# Substitutions in a minibinder for a CENP-V/GFA protein

A tyrosine, offering both an aromatic ring and a hydrogen-bonding hydroxyl, marks the binding site on this CENP-V/GFA domain-containing protein from Alphaproteobacteria.

Target sequence: MVHRLNGGCHCGAIGLELSLPRPPEEEIIGACQCSFCRKHNARTVSDPKATARLAVYEPAHLQRYRFGLTASEVVLCSRCGVYVAMLMVEDDGAWTTINIDALDERARFTKPAEPRDFSGEALEGRRERRKARWTPTELVGWPEEGS

Starting minibinder, the first baseline: QRRARLYTIEEQVDFFRAFLARLPRDGLRADFRRLGEGFIRVHERHLRRLGRPREGRRLARKLDRILREAERELAQQ

Predicted starting complex, target first:
């Protein structure tokens, strides 16, 4: 059964549409230990068998924060401050790991968060892991789409 | 590896209703129409870019009807 979840930032400028292959209660939850994620105490969900749509309804409020190796970026709303997802864009697709607290159904994610430390990964290993583990994501309404 | 999924019109309607329900109450009436119309415009444009302009127009008409109904219900409170 497909489980459809909704989310986004607080003011509505950025939206999430997520389809999970299993109930949220069964999803494995990550707690990345990098310096950015520790400041948010963030819990994230990703599932390579899921699909997501990350929509931008007000492009002026899309903040894309890059740090470290810059293989991925943090997606935030610059108006309301909500951290929505980490995003990696490649030539062949886009992938996210989603801040559970940006989802309306956040309370349904009941598994304990698993601490994760990726500090020893080389850039290519990091990219390969994300393509294998993160959620395939469609970007809708993003500025770089051209038209 | 799986691509992002195309949604049926009824799936997108479900997402739209949830989107409208999530909007902040303190600015709801002024922002409600603007953000609802933004949602409709963005998702119609997306279908048009994917070569499905008739489906995009059908979605937009259905979502617009839902938005107007929601606005009327909000005005009665």
């Amino acid at each position: 059964m497909v489980h459809r979840l909704n989310g986004g930032c607080h003011c509505g400028a950025i939206g999430l549409e997520l389809s999970l292959p299993r109930p949220p209660e069964e999803e494995i939850i990550g707690a990345c230990q990098c310096s950015f994620c520790r400041k948010h105490n963030a819990r994230t969900v990703s599932d390579p068998k899921a699909t997501a749509r990350l929509a931008v309804y007000e492009p002026a409020h899309l903040q894309r924060y890059r740090f470290g190796l810059t293989a991925s970026e943090v997606v935030l709303c610059s108006r309301c401050g909500v951290y929505v997802a980490m995003l990696m864009v490649e030539d062949d697709g886009a992938w996210t790991t989603i801040n559970i607290d940006a989802l309306d159904e956040r309370a349904r994610f009941t598994k304990p968060a698993e601490p994760r430390d990726f500090s020893g990964e080389a850039l290519e290993g990091r990219r390969e892991r994300r393509k294998a583990r993160w959620t395939p994501t469609e970007l809708v309404g993003w500025p770089e789409e051209g038209s | 590896q799986r691509r992002a999924r195309l949604y049926t019109i009824e799936e997108q309607v479900d997402f739209f209703r949830a989107f409208l329900a999530r909007l902040p109450r303190d600015g709801l009436r002024a922002d409600f129409r603007r953000l609802g119309e933004g949602f409709i415009r963005v998702h119609e444009r997306h279908l048009r870019r994917l070569g499905r302009p008739r489906e995009g127009r059908r979605l937009a008409r259905k979502l617009d009807r839902i938005l107007r109904e929601a606005e009327r219900e909000l005005a009665q409170q």

That tyrosine, the target's Tyr57, meets binder helices 1 and 2. All structures and binding effects here are computed, and none has been tested experimentally.

## His43Val and His46Asn

What if both these helix 2 histidines are replaced?

Prediction: The mutant is predicted to bind far more weakly. In the baseline, His43 hydrogen-bonds to target Arg53 and Tyr57, and His46 to target Glu138. Losing those bonds may be responsible, but the mutant cannot be placed reliably.

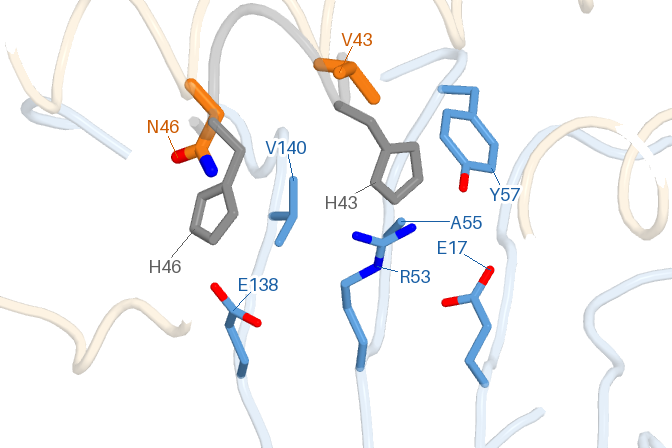
His43Val and His46Asn near target Arg53, Tyr57 and Glu138, with old side chains gray, new ones orange and target residues blue. In every panel, a dashed line is a polar contact in that particular model; the text goes by what most predictions agree on, which may be fewer bonds.

## Val42Trp and His43Asp

Do tryptophan and aspartate suit helix 2?

Prediction: Much weaker binding is expected. Both original residues rest against target Tyr57. Bulk and charge could disturb that fit, though the new arrangement is uncertain.

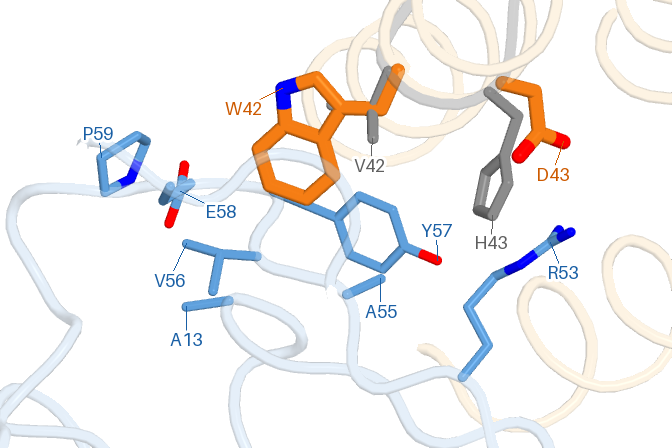
Val42Trp and His43Asp overlaid on the baseline pose, near target Arg53 and Tyr57.

## Arg34His and Val42Lys

What happens when a positive charge moves along helix 2?

Prediction: The pair is predicted to bind far more weakly. It removes Arg34's salt bridge to target Glu58 and puts charge where valine touched target Tyr57 and Val140. No dependable structure shows which matters.

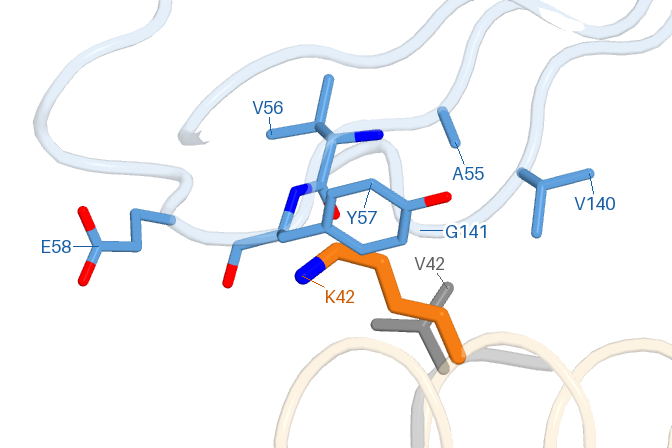
Val42Lys overlaid on the baseline pose, near target Tyr57 and Val140.

## Arg5Leu and Phe15Leu

How do leucines fare in the N-terminal loop and helix 1?

Prediction: Modeled binding weakens sharply. Arg5 sat near the like-charged target Arg4, while Phe15 lay across target Arg4, Asn6 and Glu17. Lost packing may outweigh any relief of repulsion, but the new contacts are unresolved.

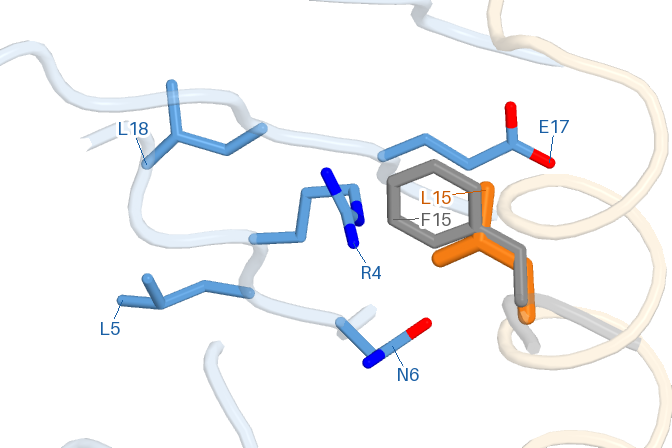
Phe15Leu overlaid on the baseline pose, near target Arg4, Asn6 and Glu17.

## Gln12Phe and Phe15Ala

What if helix 1 carries its ring a turn earlier?

Prediction: This mutant is predicted to bind much more weakly. It has no clear placement, perhaps because it gives up both Phe15's packing and Gln12's hydrogen bonds to target Glu17 and Arg53.

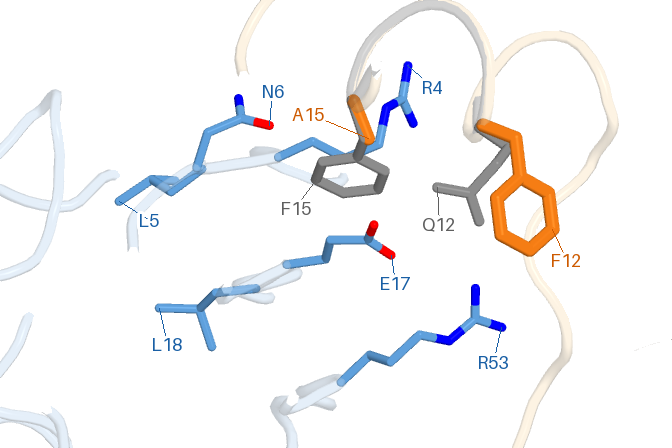
Gln12Phe and Phe15Ala overlaid on the baseline pose, near target Glu17 and Arg53.

## Asp26Asn

What does neutralizing this loop aspartate do?

Prediction: Computed binding is far weaker, with no trustworthy pose. Asp26, between helices 1 and 2, makes no lasting target contact, so the interface offers no explanation.

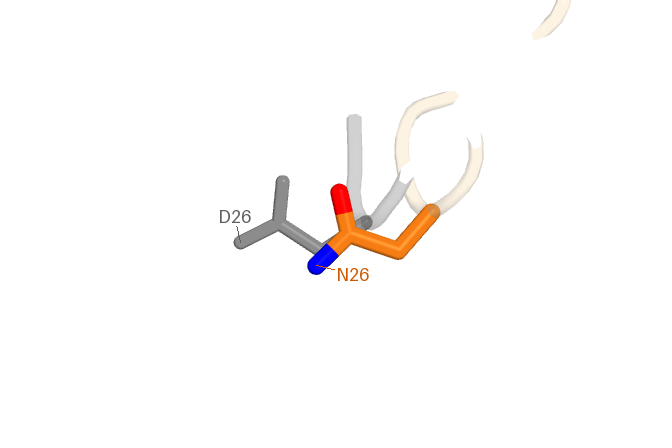
Asp26Asn overlaid on the baseline pose, with no target residue close enough to draw.

## Phe15Asp

Can aspartate stand in for this helix 1 ring?

Prediction: With aspartate, the design is predicted to bind far more weakly. Its placement is uncertain, but a short acid would plausibly lose the ring's broad packing and repel target Glu17.

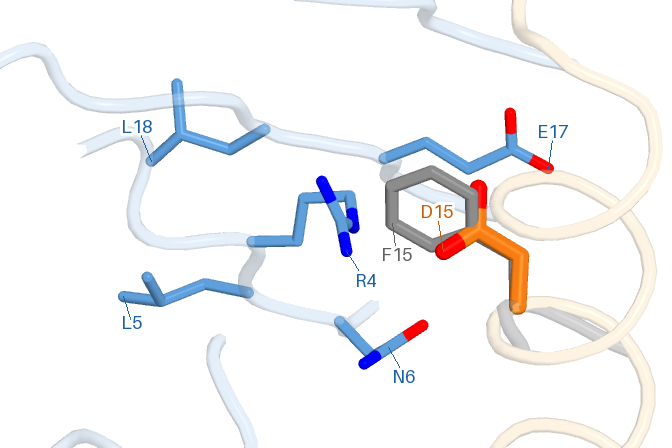
Phe15Asp overlaid on the baseline pose, near target Arg4, Asn6 and Glu17.

## Tyr7Phe and Val42Glu

What if the N-terminal loop loses a hydroxyl and helix 2 gains an acid?

Prediction: Binding is expected to stay about the same. Phe7 still meets target Arg53 and adds Ser19, while Glu42 keeps target Tyr57 but loses Val140. Binder Gln12's hydrogen bond to target Glu17 also goes. These changes may be minor or may offset each other.

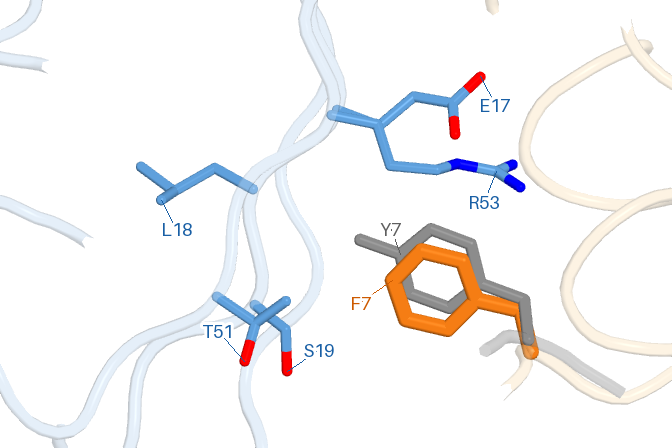
Tyr7Phe near target Ser19 and Arg53.

## Phe39His

How does a polar ring fare in helix 2?

Prediction: Modeled affinity is essentially unchanged. Histidine preserves phenylalanine's packing against target Tyr57 and adds a hydrogen bond to it, perhaps balancing the contacts lost with target Glu17 and Gly12.

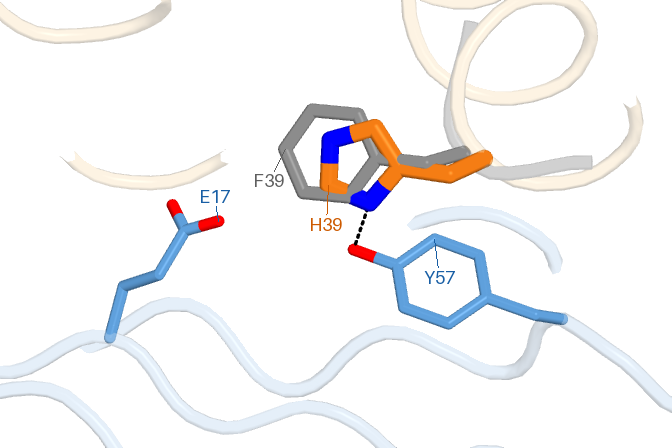
Phe39His near target Glu17 and Tyr57.

## Leu6Phe and Phe15Leu

What if a loop leucine and a helix 1 phenylalanine trade places?

Prediction: The mutant is predicted to bind more weakly. Leu6 only grazed target Arg53, whereas Phe15 was well packed. The missing ring is therefore a suspect, though the two substitutions come together and the pose is unreliable.

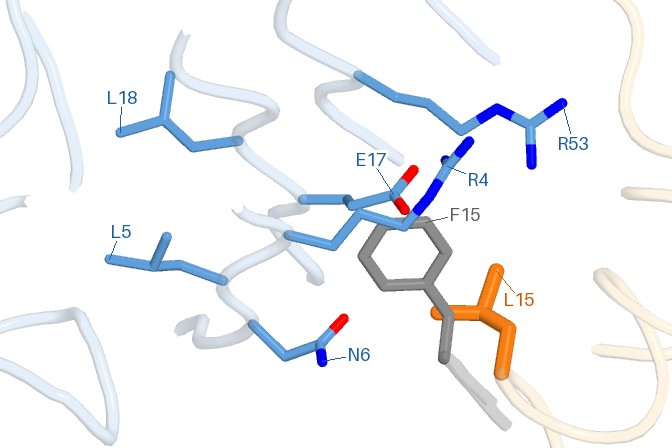
Phe15Leu near target Arg4, Asn6 and Glu17.

## Tyr7Val

Does a smaller side chain suit loop position 7?

Prediction: Computed binding holds about level. Valine touches target Arg53 as tyrosine did, suggesting that this contact needs no ring.

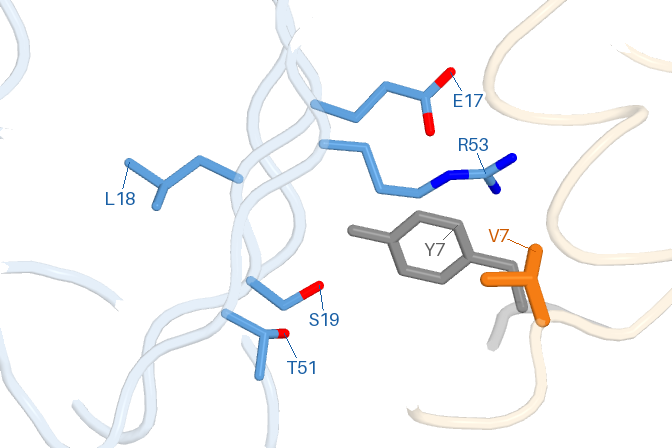
Tyr7Val near target Glu17 and Arg53.

## Tyr7Lys

What does a positive charge do at the same position?

Prediction: This mutant is predicted to bind far more tightly and replaces the starting design as the baseline. Lysine trades packing against target Arg53 for a salt bridge with target Glu17, which apparently outweighs Arg53's nearby positive charge. Elsewhere, binder Arg2 gains contact with target Lys49 and Thr51, and binder Pro24 with target Cys11, while binder Ala4, Arg5 and Glu11 lose packing.

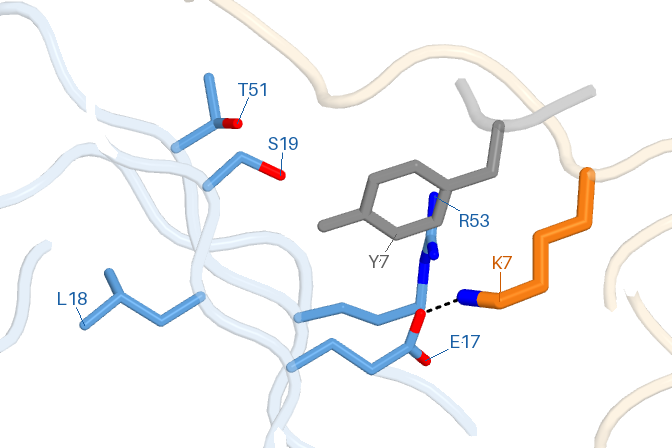
Tyr7Lys near target Glu17 and Arg53.

## Gln1Asn

What if the binder's first side chain is shortened?

Prediction: Binding is expected to roughly match the Lys7 baseline. Asparagine retains glutamine's contacts with target Gly93 and Pro136 and its hydrogen bond to the target's Ala94 backbone, so either amide seems to fit. The baseline keeps glutamine.

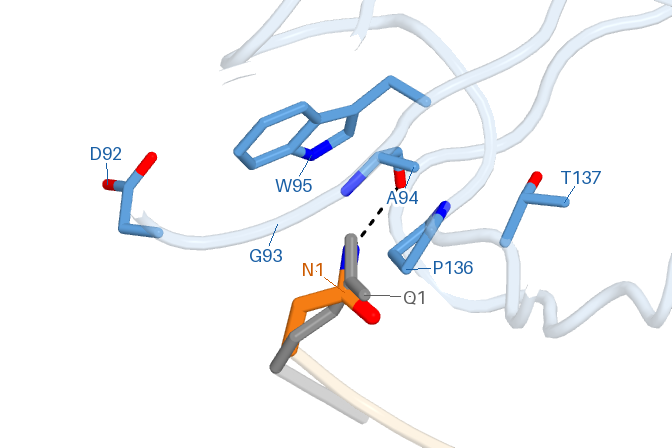
Gln1Asn near target Gly93, Ala94 and Pro136.

## Gln1Asn and Lys7Gly

How does that asparagine combine with glycine at position 7?

Prediction: The combination is predicted to bind far more weakly. The salt bridge to target Glu17 disappears, Asn1 loses steady contact and binder Arg2 loses its packing. Gln1Asn alone was neutral, which implicates glycine, whose flexibility and lack of charge may loosen the loop.

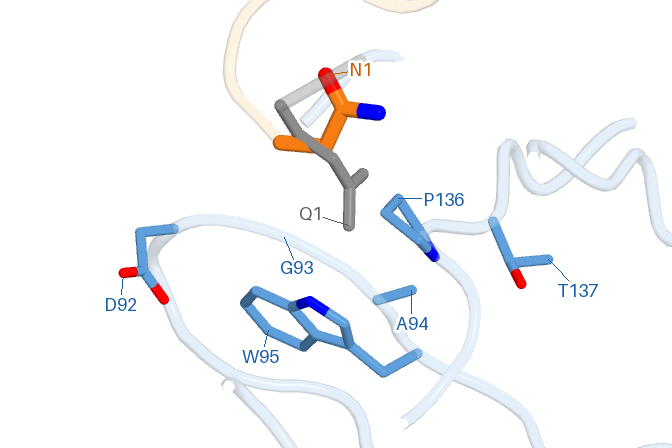
Gln1Asn near target Gly93, Ala94 and Pro136.

## Asp31Ser and Phe39Asn

Do small, neutral polar residues suit helix 2?

Prediction: Modeled affinity falls steeply. Asp31 formed a salt bridge with target Arg79, and Phe39 leaned on target Tyr57. Either loss could matter, and the mutant's own contacts cannot be assigned.

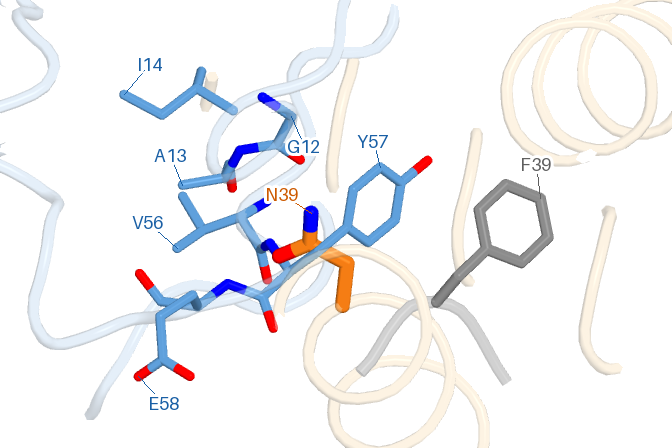
Phe39Asn overlaid on the baseline pose, near target Tyr57.

## Gln1Asn and Ala4Arg

What if the terminal asparagine comes with another loop arginine?

Prediction: The design is predicted to bind much more weakly. Like alanine, the new arginine only brushes target Thr51 and Arg53, but binder Asn1 and Arg2 lose their hold. Since Gln1Asn alone was tolerated, arginine's bulk or charge probably displaces the loop.

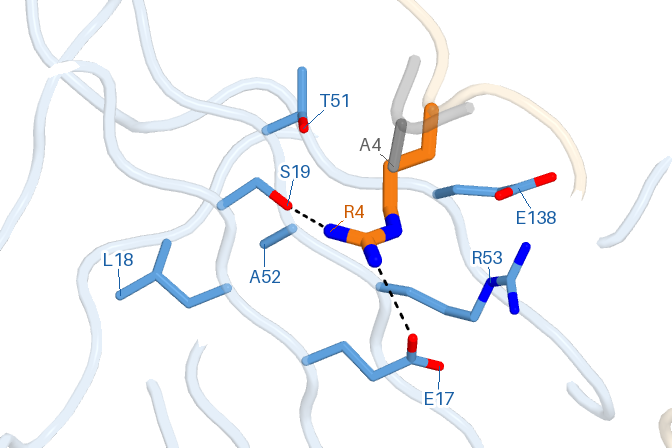
Ala4Arg near target Thr51, Arg53 and Glu138.

## Arg2Pro

How does the N-terminal loop respond to a proline?

Prediction: The mutant is predicted to bind about as tightly as the baseline, which keeps its arginine. Arg2 hydrogen-bonds to the target's Pro48 backbone and rests against target Lys49, Thr51 and Pro136. Proline retains only Pro136. Its rigidity might compensate, but the contacts alone do not explain the even result.

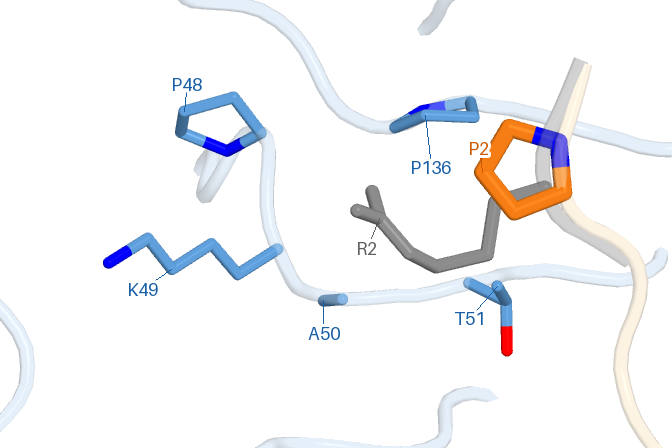
Arg2Pro near target Pro48, Lys49, Thr51 and Pro136.

## Phe19Thr and Leu35Thr

How do threonines fare in helices 1 and 2?

Prediction: Far weaker binding is expected. Phe19 covered target Gly12 and Tyr57, whereas Thr19 scarcely reaches Gly12. Position 35 shifts from target Ala13 to Gly12. Reduced hydrophobic coverage is a likely cause, though neither substitution is isolated.

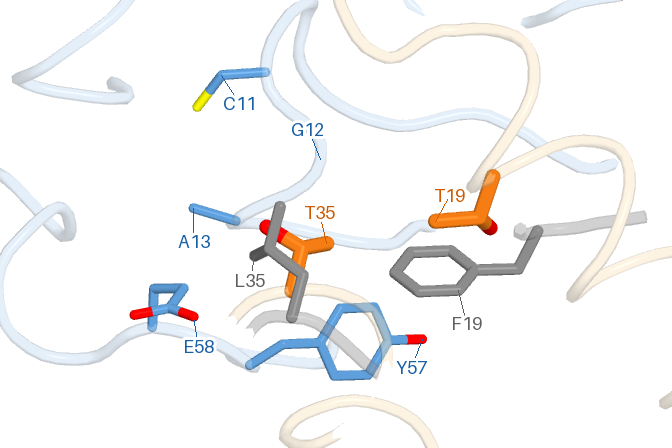
Phe19Thr and Leu35Thr near target Gly12, Ala13 and Tyr57.

## Phe19Tyr and Arg58Glu

What if that helix 1 ring takes on a hydroxyl while a helix 3 charge is reversed?

Prediction: This mutant is predicted to bind more tightly, and both substitutions enter the baseline. Tyr19 keeps the ring's contacts with target Gly12 and Tyr57 and adds a hydrogen bond to the Gly12 backbone. Binder position 58 has no lasting target contact before or after. The new bond is a plausible cause, but an indirect effect of Arg58Glu cannot be excluded.

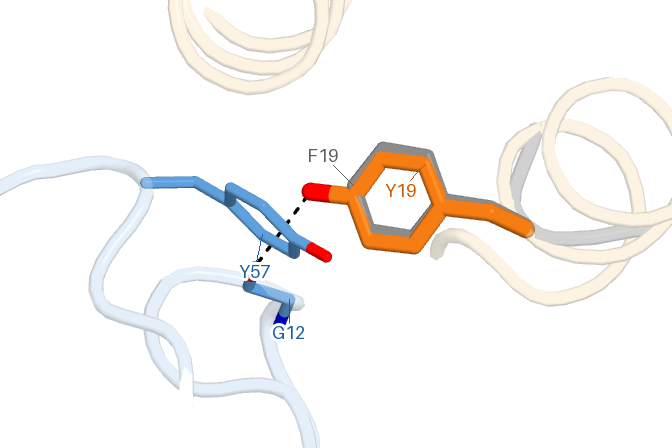
Phe19Tyr near target Gly12 and Tyr57.

## Tyr7Lys, Phe19Tyr and Arg58Glu together

The best design overall carries these three substitutions and is predicted to bind far more tightly than the starting minibinder, with a confidently modeled interface.

Final sequence: QRRARLKTIEEQVDFFRAYLARLPRDGLRADFRRLGEGFIRVHERHLRRLGRPREGRELARKLDRILREAERELAQQ

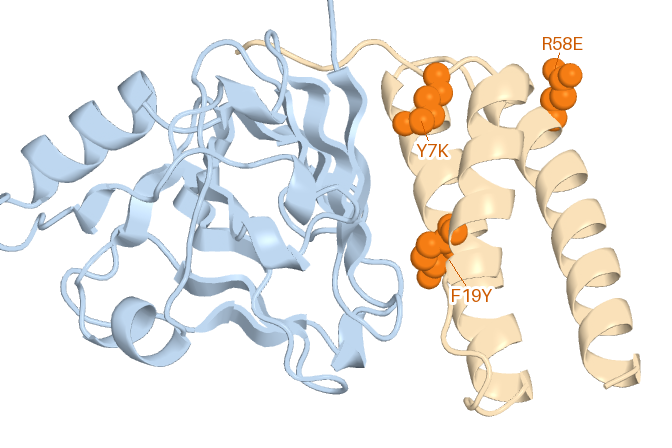
The whole final complex, with the target pale blue, the binder pale orange and the side chains of Tyr7Lys, Phe19Tyr and Arg58Glu as orange spheres.

## What does this target want from a binder?

The predictions favor surrounding target Tyr57 with rings at binder positions 19, 39 and 43. Tyrosine at 19 also reaches the target's Gly12 backbone, either phenylalanine or histidine serves at 39, and His43 supplies a hydrogen bond. Val42 completes the cluster, with glutamate tolerated there alongside Tyr7Phe.

Near target Glu17, the models favor lysine at binder position 7, the clearest single gain, and phenylalanine at 15. The best design also pairs binder Arg22, Asp31, Arg34 and His46 with target Asp104, Arg79, Glu58 and Glu138, respectively, though their individual contributions are unknown.

The predictions argue against smaller or acidic side chains at binder position 15, glycine at 7, arginine at 4 and, for unclear reasons, asparagine at 26. On the evidence of paired substitutions only, they also discourage giving up the rings around target Tyr57.